# Mutating a nanobody against a BolA family regulator

A phenylalanine in a loop, just past the end of a helix, was the most distinctive residue of this site, set among lysines and other polar side chains. The target was the BolA family transcriptional regulator from the bacterial endosymbiont of Pedicinus badii.

Target sequence: MKEIVKKIKKNLQKKFFTKKVYISETLENLMIIVVSNYFENMSLLERQKNIYKVITGYITDKTIHSVSIKTYTLNEWKKQKNIE

Starting nanobody: QVQLVESGGGLVQPGGSLRLSCAASGITIGRSLVGWYRQAPGKQRELVARSASSGPPFYADSVKGRFTISRDNDKSTVYLQMNSLKPEDTAVYYCNIESYDGDLDEDYESWGQGTQVTVSS

A model of the two together, with the target as the first chain:
């Protein structure tokens, strides 16, 4: 699990041009947050499809039971944190 | 360290063309997310075109078929070719570059100063 999480984080960072990839893991679940302007003018569905292209190989066959994905542009992230 | 300098804006008649340039220093643009944004008076800044290192570029619906984003790695320059210009394209155009350096585990974001494009009938 830890080695897979490190690979996922690295691949997402490269794919979306950002250091701001945060992955939390619980027993069988991952929560993934990616912050990048790559997502500007993308619908939530398109954003999730782009994330799944990176991670689908890791979630085949019971390795990860569920994944929750949250995506933000840099501006959306600032508003989420209420930081100017 | 990273600097972006936009140029190529100006006054042009409807139907005309302009090519915007964004010269980057202090960064390798071949591994960067590059984008052009525009802001008209009284409006929010909007994405016009975006290019990643792989995959097709994104274009806003209002500019599809008329604008082309490209880059020249040798000159560290990003371009926006704007054809068939309309009065609605009048705005200040900004270059944006974002990148992640996996070796240093650092990301970078930079904006240019903007270049005015005016399409006047």
């Amino acid at each position: 699990m830890k080695e897979i999480v490190k690979k996922i984080k690295k691949n997402l960072q490269k794919k979306f041009f950002t250091k701001k990839v945060y992955i939390s893991e619980t027993l069988e679940n991952l929560m993934i947050i990616v912050v990048s302007n790559y997502f500007e003018n993308m619908s939530l569905l398109e954003r999730q499809k782009n994330i799944y292209k990176v991670i689908t190989g890791y979630i085949t066959d019971k390795t990860i039971h569920s994944v929750s994905i949250k995506t933000y542009t840099l501006n959306e992230w600032k508003k989420q944190k209420n930081i100017e | 360290q990273v600097q972006l300098v936009e140029s190529g804006g100006g006054l042009v008649q409807p139907g005309g063309s302009l090519r915007l340039s964004c010269a980057a220093s202090g960064i390798t643009i071949g591994r960067s997310l590059v984008g052009w944004y525009r802001q008209a008076p009284g409006k929010q800044r909007e994405l016009v075109a975006r290019s990643a290192s792989s995959g097709p570029p994104f274009y806003a619906d209002s500019v599809k078929g008329r604008f082309t984003i490209s880059r020249d790695n040798d000159k560290s320059t990003v371009y926006l070719q704007m054809n068939s210009l309309k009065p609605e394209d009048t705005a200040v155009y900004y270059c944006n570059i974002e990148s992640y350096d996996g070796d240093l585990d650092e990301d970078y974001e930079s904006w240019g100063q903007g270049t005015q494009v005016t399409v006047s009938s």

Residues are numbered sequentially along each chain, without an antibody numbering scheme. All structures and effects on binding came from a computer model, and none was measured.

In the starting design, which was the first running best, binder Leu33, Ala52 and Tyr100 gathered around that phenylalanine, target Phe17. CDR3 also ran along target Thr18, Lys19 and Lys20, while CDR2 and the framework met target Tyr38, Glu40 and Asn41.

## 1. L33V

The CDR1 mutation L33V came out far behind the running best in the prediction. Leu33 had rested against the rings of target Phe17 and Tyr38, and with valine the model found no reliable pose. Valine is also hydrophobic but is one carbon shorter, so it probably could not reach both rings.

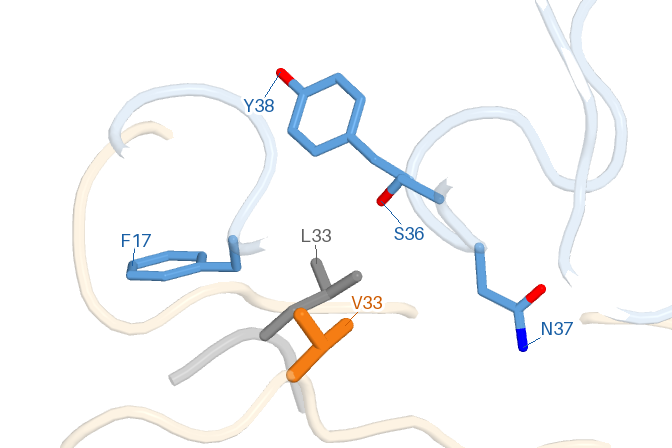
L33V beside target Phe17, Ser36, Asn37 and Tyr38, with the old side chain gray, the new one orange and target residues blue. Only one of the repeated predictions is pictured each time, with dashes for its possible hydrogen bonds; the text goes by what most predictions agree on, which may be fewer bonds.

## 2. E109G

E109G, in CDR3, also fell far behind in the prediction. Glu109 had only grazed target Asn37 and Leu74, too little to explain why the mutant could not be placed with confidence. Glycine may have loosened the loop.

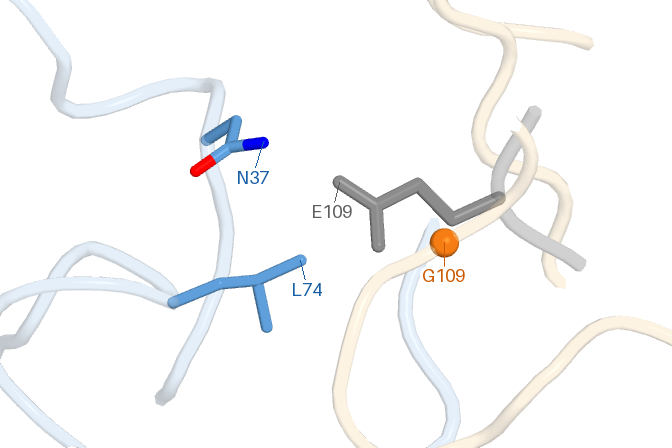
E109G with target Asn37 and Leu74.

## 3. S99T

The prediction put S99T, in CDR3, about level with the running best, and it was not kept. Serine and threonine both just brushed target Phe17, so the extra methyl group apparently added little. Elsewhere, binder Leu47 lost its contact with target Asn41.

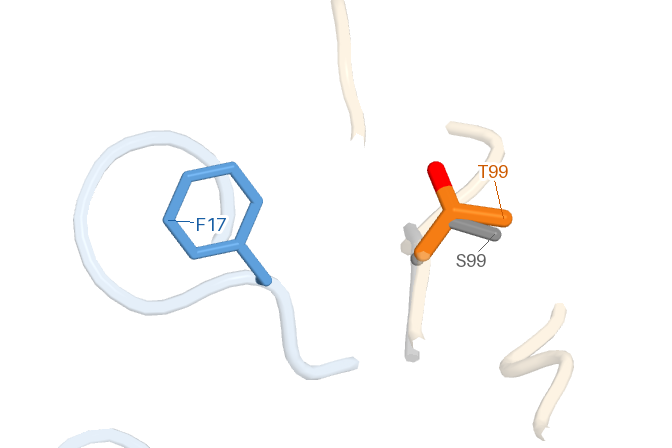
S99T near target Phe17.

## 4. F58Q

With F58Q in CDR2, the mutant came out far behind in the prediction. Phe58 had lain against target Asn41, and glutamine left the pose uncertain. Although asparagine is polar, its flat amide may have been better served by a broad ring than by a flexible polar partner.

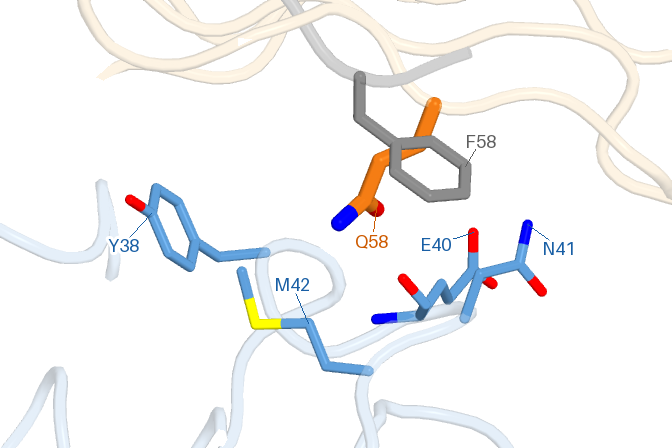
F58Q with target Tyr38, Glu40, Asn41 and Met42.

## 5. Y100S

Y100S, in CDR3, landed far behind in the prediction. Tyr100 had hydrogen-bonded to target Gln13 while lying across Gln13, Phe17, Thr18 and Lys19. The mutant had no dependable pose, probably because serine lacks both the ring's surface and the length to put a hydroxyl in the same place.

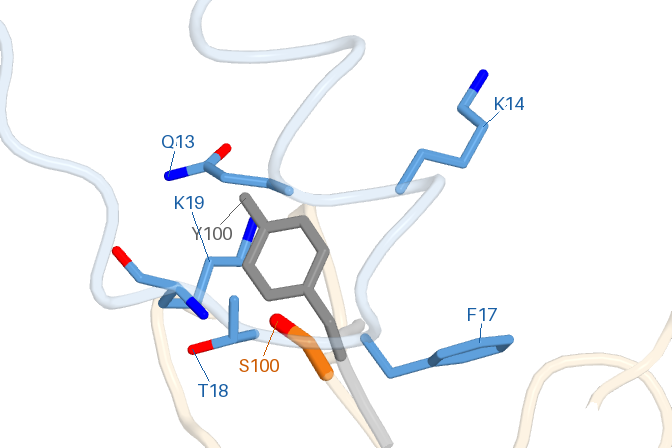
Y100S with target Gln13, Lys14, Phe17, Thr18 and Lys19.

## 6. N96H

N96H, at the base of CDR3, came out ahead in the prediction and became the running best. Asn96 had made no consistent contact, whereas histidine settled against target Asn37, its larger ring plausibly closing a gap. The hydrogen bond from binder Glu98 also moved from the side chain of target Asn37 to its backbone.

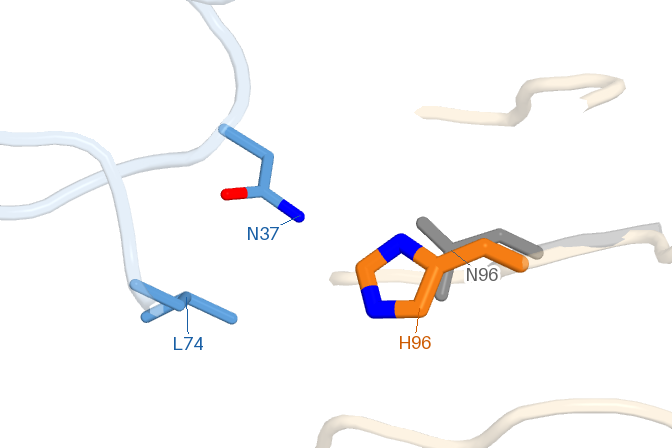
N96H with target Asn37 and Leu74.

## 7. S53R

The CDR2 mutant S53R trailed far behind the new running best in the prediction. Ser53 had scarcely met target Phe17, and with arginine no convincing complex formed. So faint a contact explains little, though a long, charged side chain may have been hard to fit near the ring.

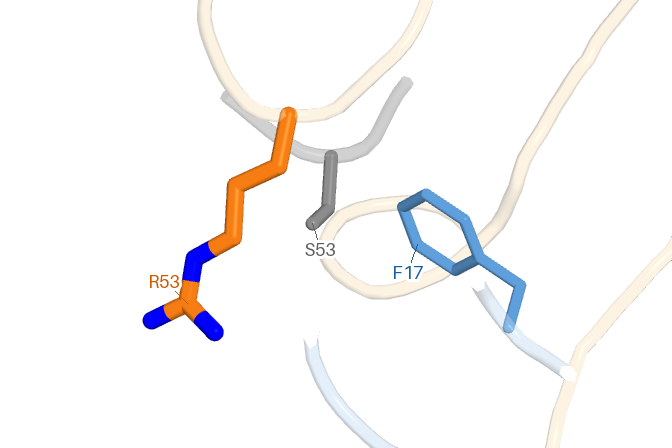
S53R near target Phe17.

## 8. H96W

H96W, back in CDR3, came out far behind in the prediction, so histidine stayed. His96 had leaned on target Asn37, but tryptophan gave no trustworthy pose. The three residues seen here suggested a limited space, with asparagine too small to make contact and tryptophan too bulky.

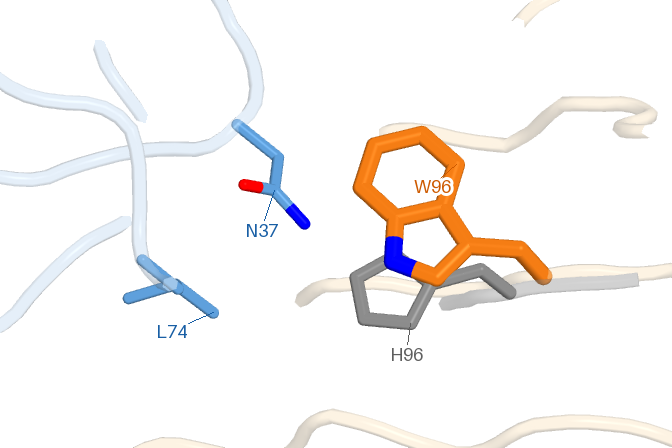
H96W with target Asn37 and Leu74.

## 9. S54G

S54G, in CDR2, finished roughly even in the prediction and was not carried forward. Neither serine nor glycine engaged the target steadily. A hydrogen bond appeared between binder Tyr37 and target Asn37, without a clear overall benefit.

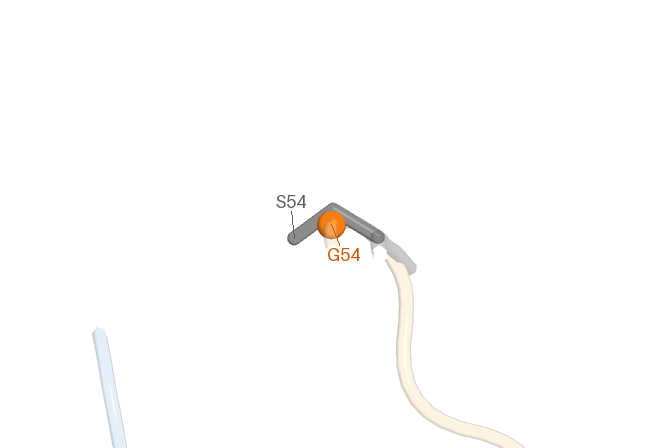
S54G, with no target residue close enough to be drawn.

## 10. S32N

The prediction placed S32N, in CDR1, far behind the running best. Ser32 had only skimmed target Phe17, yet the mutant's placement became unreliable. The contacts did not account for this, although the position may have had room only for a small residue.

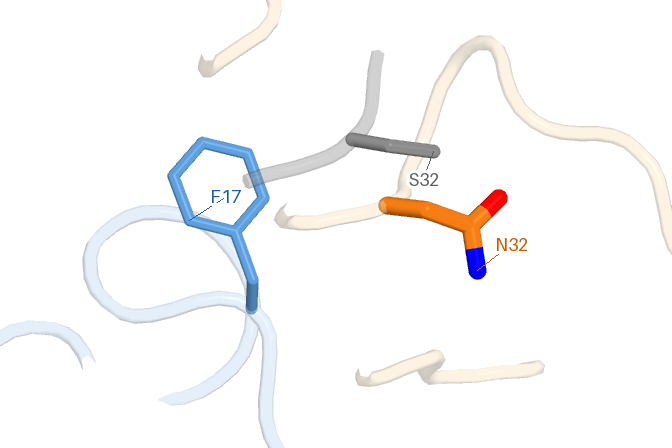
S32N near target Phe17.

## 11. S54N

The CDR2 mutation S54N came out ahead in the prediction and joined N96H in the running best. Where serine had made no lasting contact, asparagine hydrogen-bonded to the backbone of target Lys15 and pressed against Phe17. Its amide seemed to supply a reach that both serine and glycine lacked.

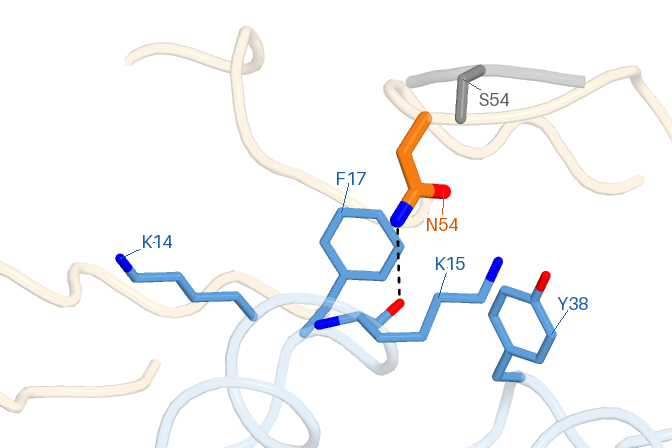
S54N with target Lys14, Lys15, Phe17 and Tyr38.

## 12. R50L

R50L, in CDR2, dropped far behind in the prediction. Arg50 had lain along target Tyr38 and hydrogen-bonded to the backbone of Glu40. Leucine offers hydrophobic surface but has neither arginine's length nor its hydrogen-bond donors, which may be why the model could not settle on a pose.

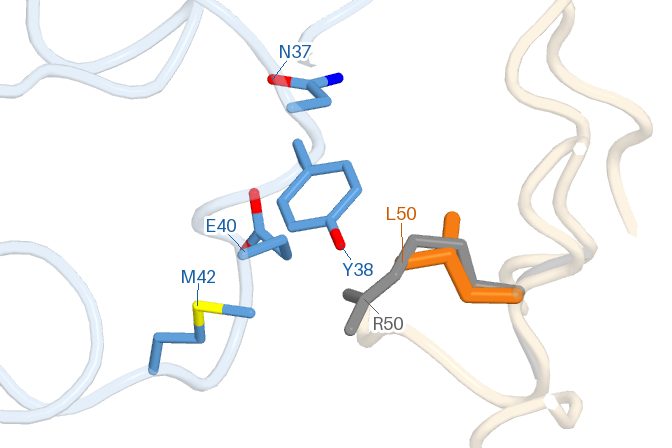
R50L, laid onto the earlier design's pose, with target Asn37, Tyr38, Glu40 and Met42.

## 13. Y100I

With Y100I in CDR3, the design came out far behind in the prediction. In the running best, Tyr100 hydrogen-bonded to target Lys10 and Gln13 and covered Gln13, Lys14, Phe17, Thr18 and Lys19. Isoleucine yielded no reliable complex, suggesting that hydrophobicity alone could not replace a long, flat side chain with a polar tip.

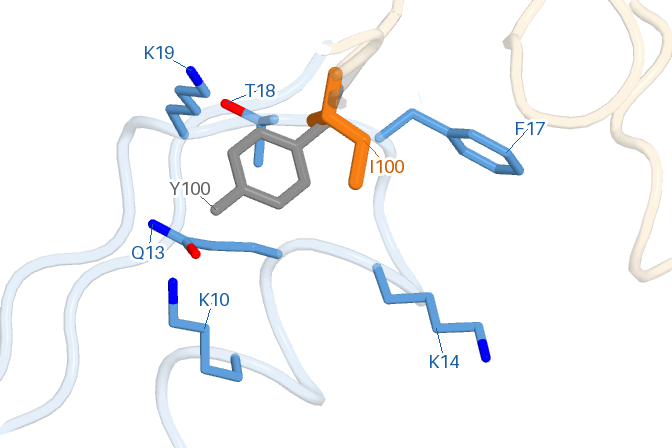
Y100I with target Lys10, Gln13, Lys14, Phe17, Thr18 and Lys19.

## 14. E98Q

E98Q, in CDR3, moved ahead in the prediction and was added to the running best. Glu98 had touched target Ser36, Asn37 and Leu74, with a hydrogen bond to the Asn37 backbone. Glutamine kept that bond and the Ser36 contact, gave up the other packing, and added hydrogen bonds to target Ser36 and the backbones of Phe16 and Phe17.

The two side chains are nearly the same size, but a charged glutamate can only accept hydrogen bonds, while glutamine can also donate them. That ability probably suited a spot lined with backbone groups.

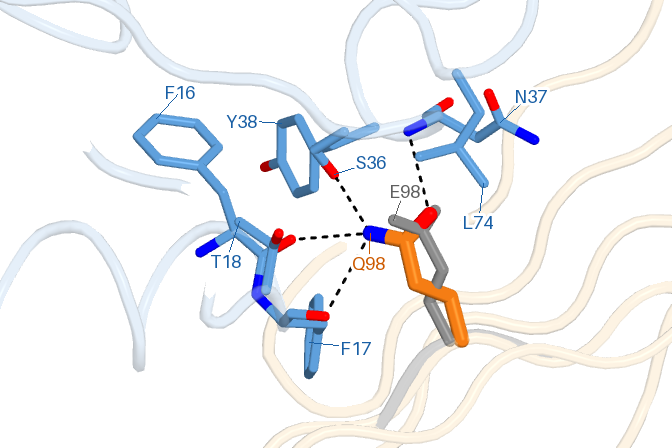
E98Q with target Phe16, Phe17, Ser36, Asn37 and Leu74 among the residues drawn.

## 15. R31K

The prediction was essentially unchanged by R31K in CDR1, and arginine stayed. Both residues made only glancing contact with target Phe17, as might be expected when one long, positive side chain replaces another at the edge of an interface.

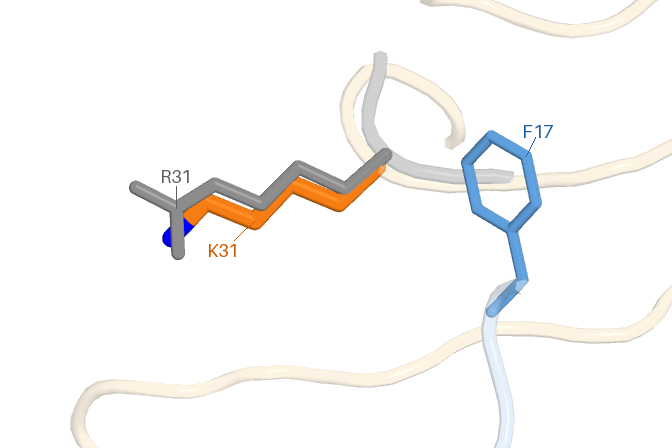
R31K near target Phe17.

## 16. G102P

G102P, in CDR3, came out about level in the prediction and was not retained. Proline turned a faint contact with target Lys14 into firmer packing, and binder Asp107 gained a contact with target Thr18. The new contacts did not explain the lack of progress.

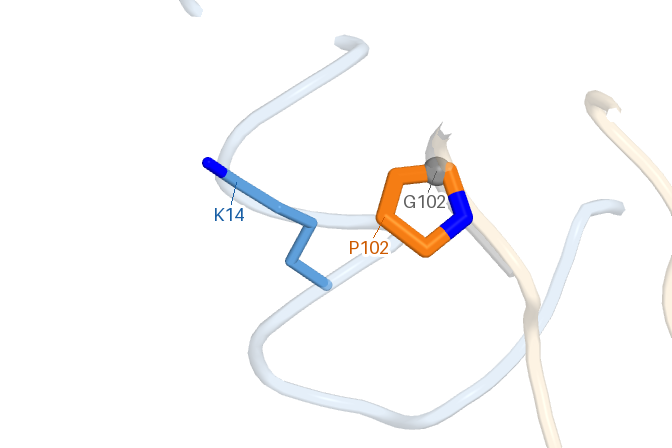
G102P near target Lys14.

## 17. Y100W

The CDR3 mutant Y100W came out behind the running best in the prediction. Tryptophan still covered target Gln13, Phe17, Thr18 and Lys19, but lost the hydrogen bond to Gln13 and the contact with Lys14. Binder Asp105 and Asp107 also lost their hydrogen bonds to target Lys19, so the larger ring may have displaced the neighbouring stretch of CDR3.

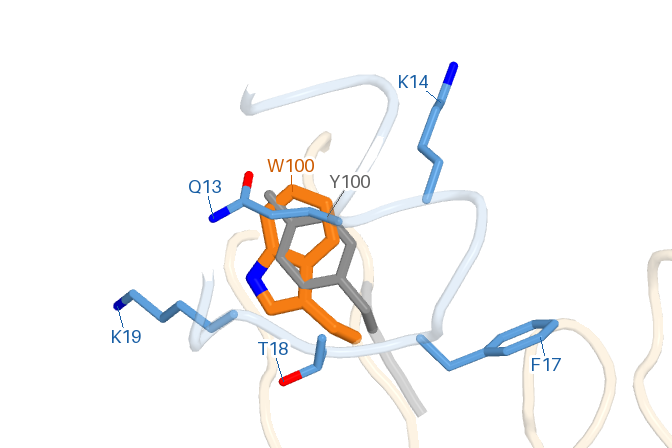
Y100W with target Gln13, Lys14, Phe17, Thr18 and Lys19.

## 18. Y100Q

Y100Q, at the same position, likewise fell behind in the prediction. Glutamine lay against target Gln13 and Thr18 and made a backbone-to-backbone hydrogen bond with Phe17, but lost the bond to Gln13 and the packing against Lys14, Phe17 and Lys19.

Binder Asp105 lost its hydrogen bond to target Lys19, and binder Asp107 lost its packing there and its salt bridge with target Lys20. A new salt bridge from binder Glu109 to target Lys78 evidently did not compensate. None of the replacements for Tyr100 combined a ring with a hydroxyl, which may be why all fell short.

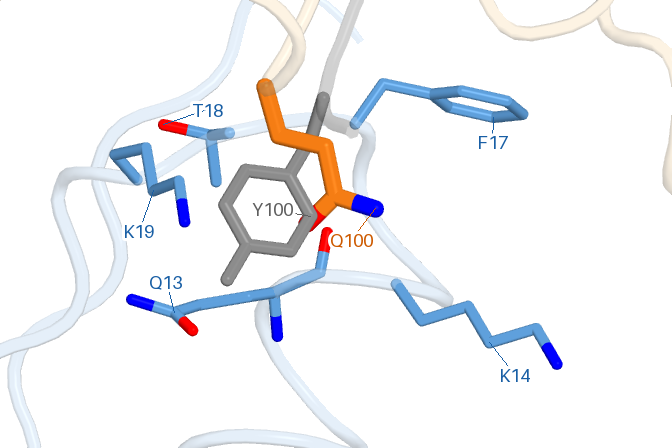
Y100Q with target Gln13, Lys14, Phe17, Thr18 and Lys19.

## The resulting design

The best design overall carried S54N, N96H and E98Q. It came out far ahead of the starting nanobody in the prediction, with moderate confidence in its modelled interface.

Final sequence: QVQLVESGGGLVQPGGSLRLSCAASGITIGRSLVGWYRQAPGKQRELVARSASNGPPFYADSVKGRFTISRDNDKSTVYLQMNSLKPEDTAVYYCHIQSYDGDLDEDYESWGQGTQVTVSS

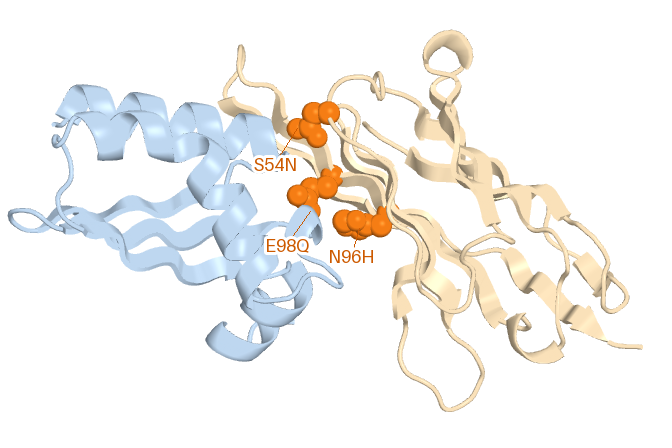
The whole final complex, with the target pale blue, the binder pale orange and the side chains that differ from the start as orange spheres.

## What this target wants from a binder

The predictions favored surrounding target Phe17 with binder Leu33, Ala52, Asn54 and Tyr100. Position 33 appeared to need leucine's reach, and position 100 an aromatic ring tipped with a hydroxyl. Binder Asp105 and Asp107 held target Lys19, with Asp107 also pairing with Lys20. Along target Tyr38 to Asn41, the preference was for a long hydrogen-bond donor at binder position 50 and an aromatic ring at 58.

The predicted gains came from medium-sized polar side chains: amides at binder positions 54 and 98 that bonded to the target's backbone, and a histidine at 96 against target Asn37. The predictions argued against shortening binder Leu33, replacing Arg50, Phe58 or Tyr100, enlarging Ser32, Ser53 or His96, and putting glycine at 109. Even positions with little target contact could not be assumed free to change.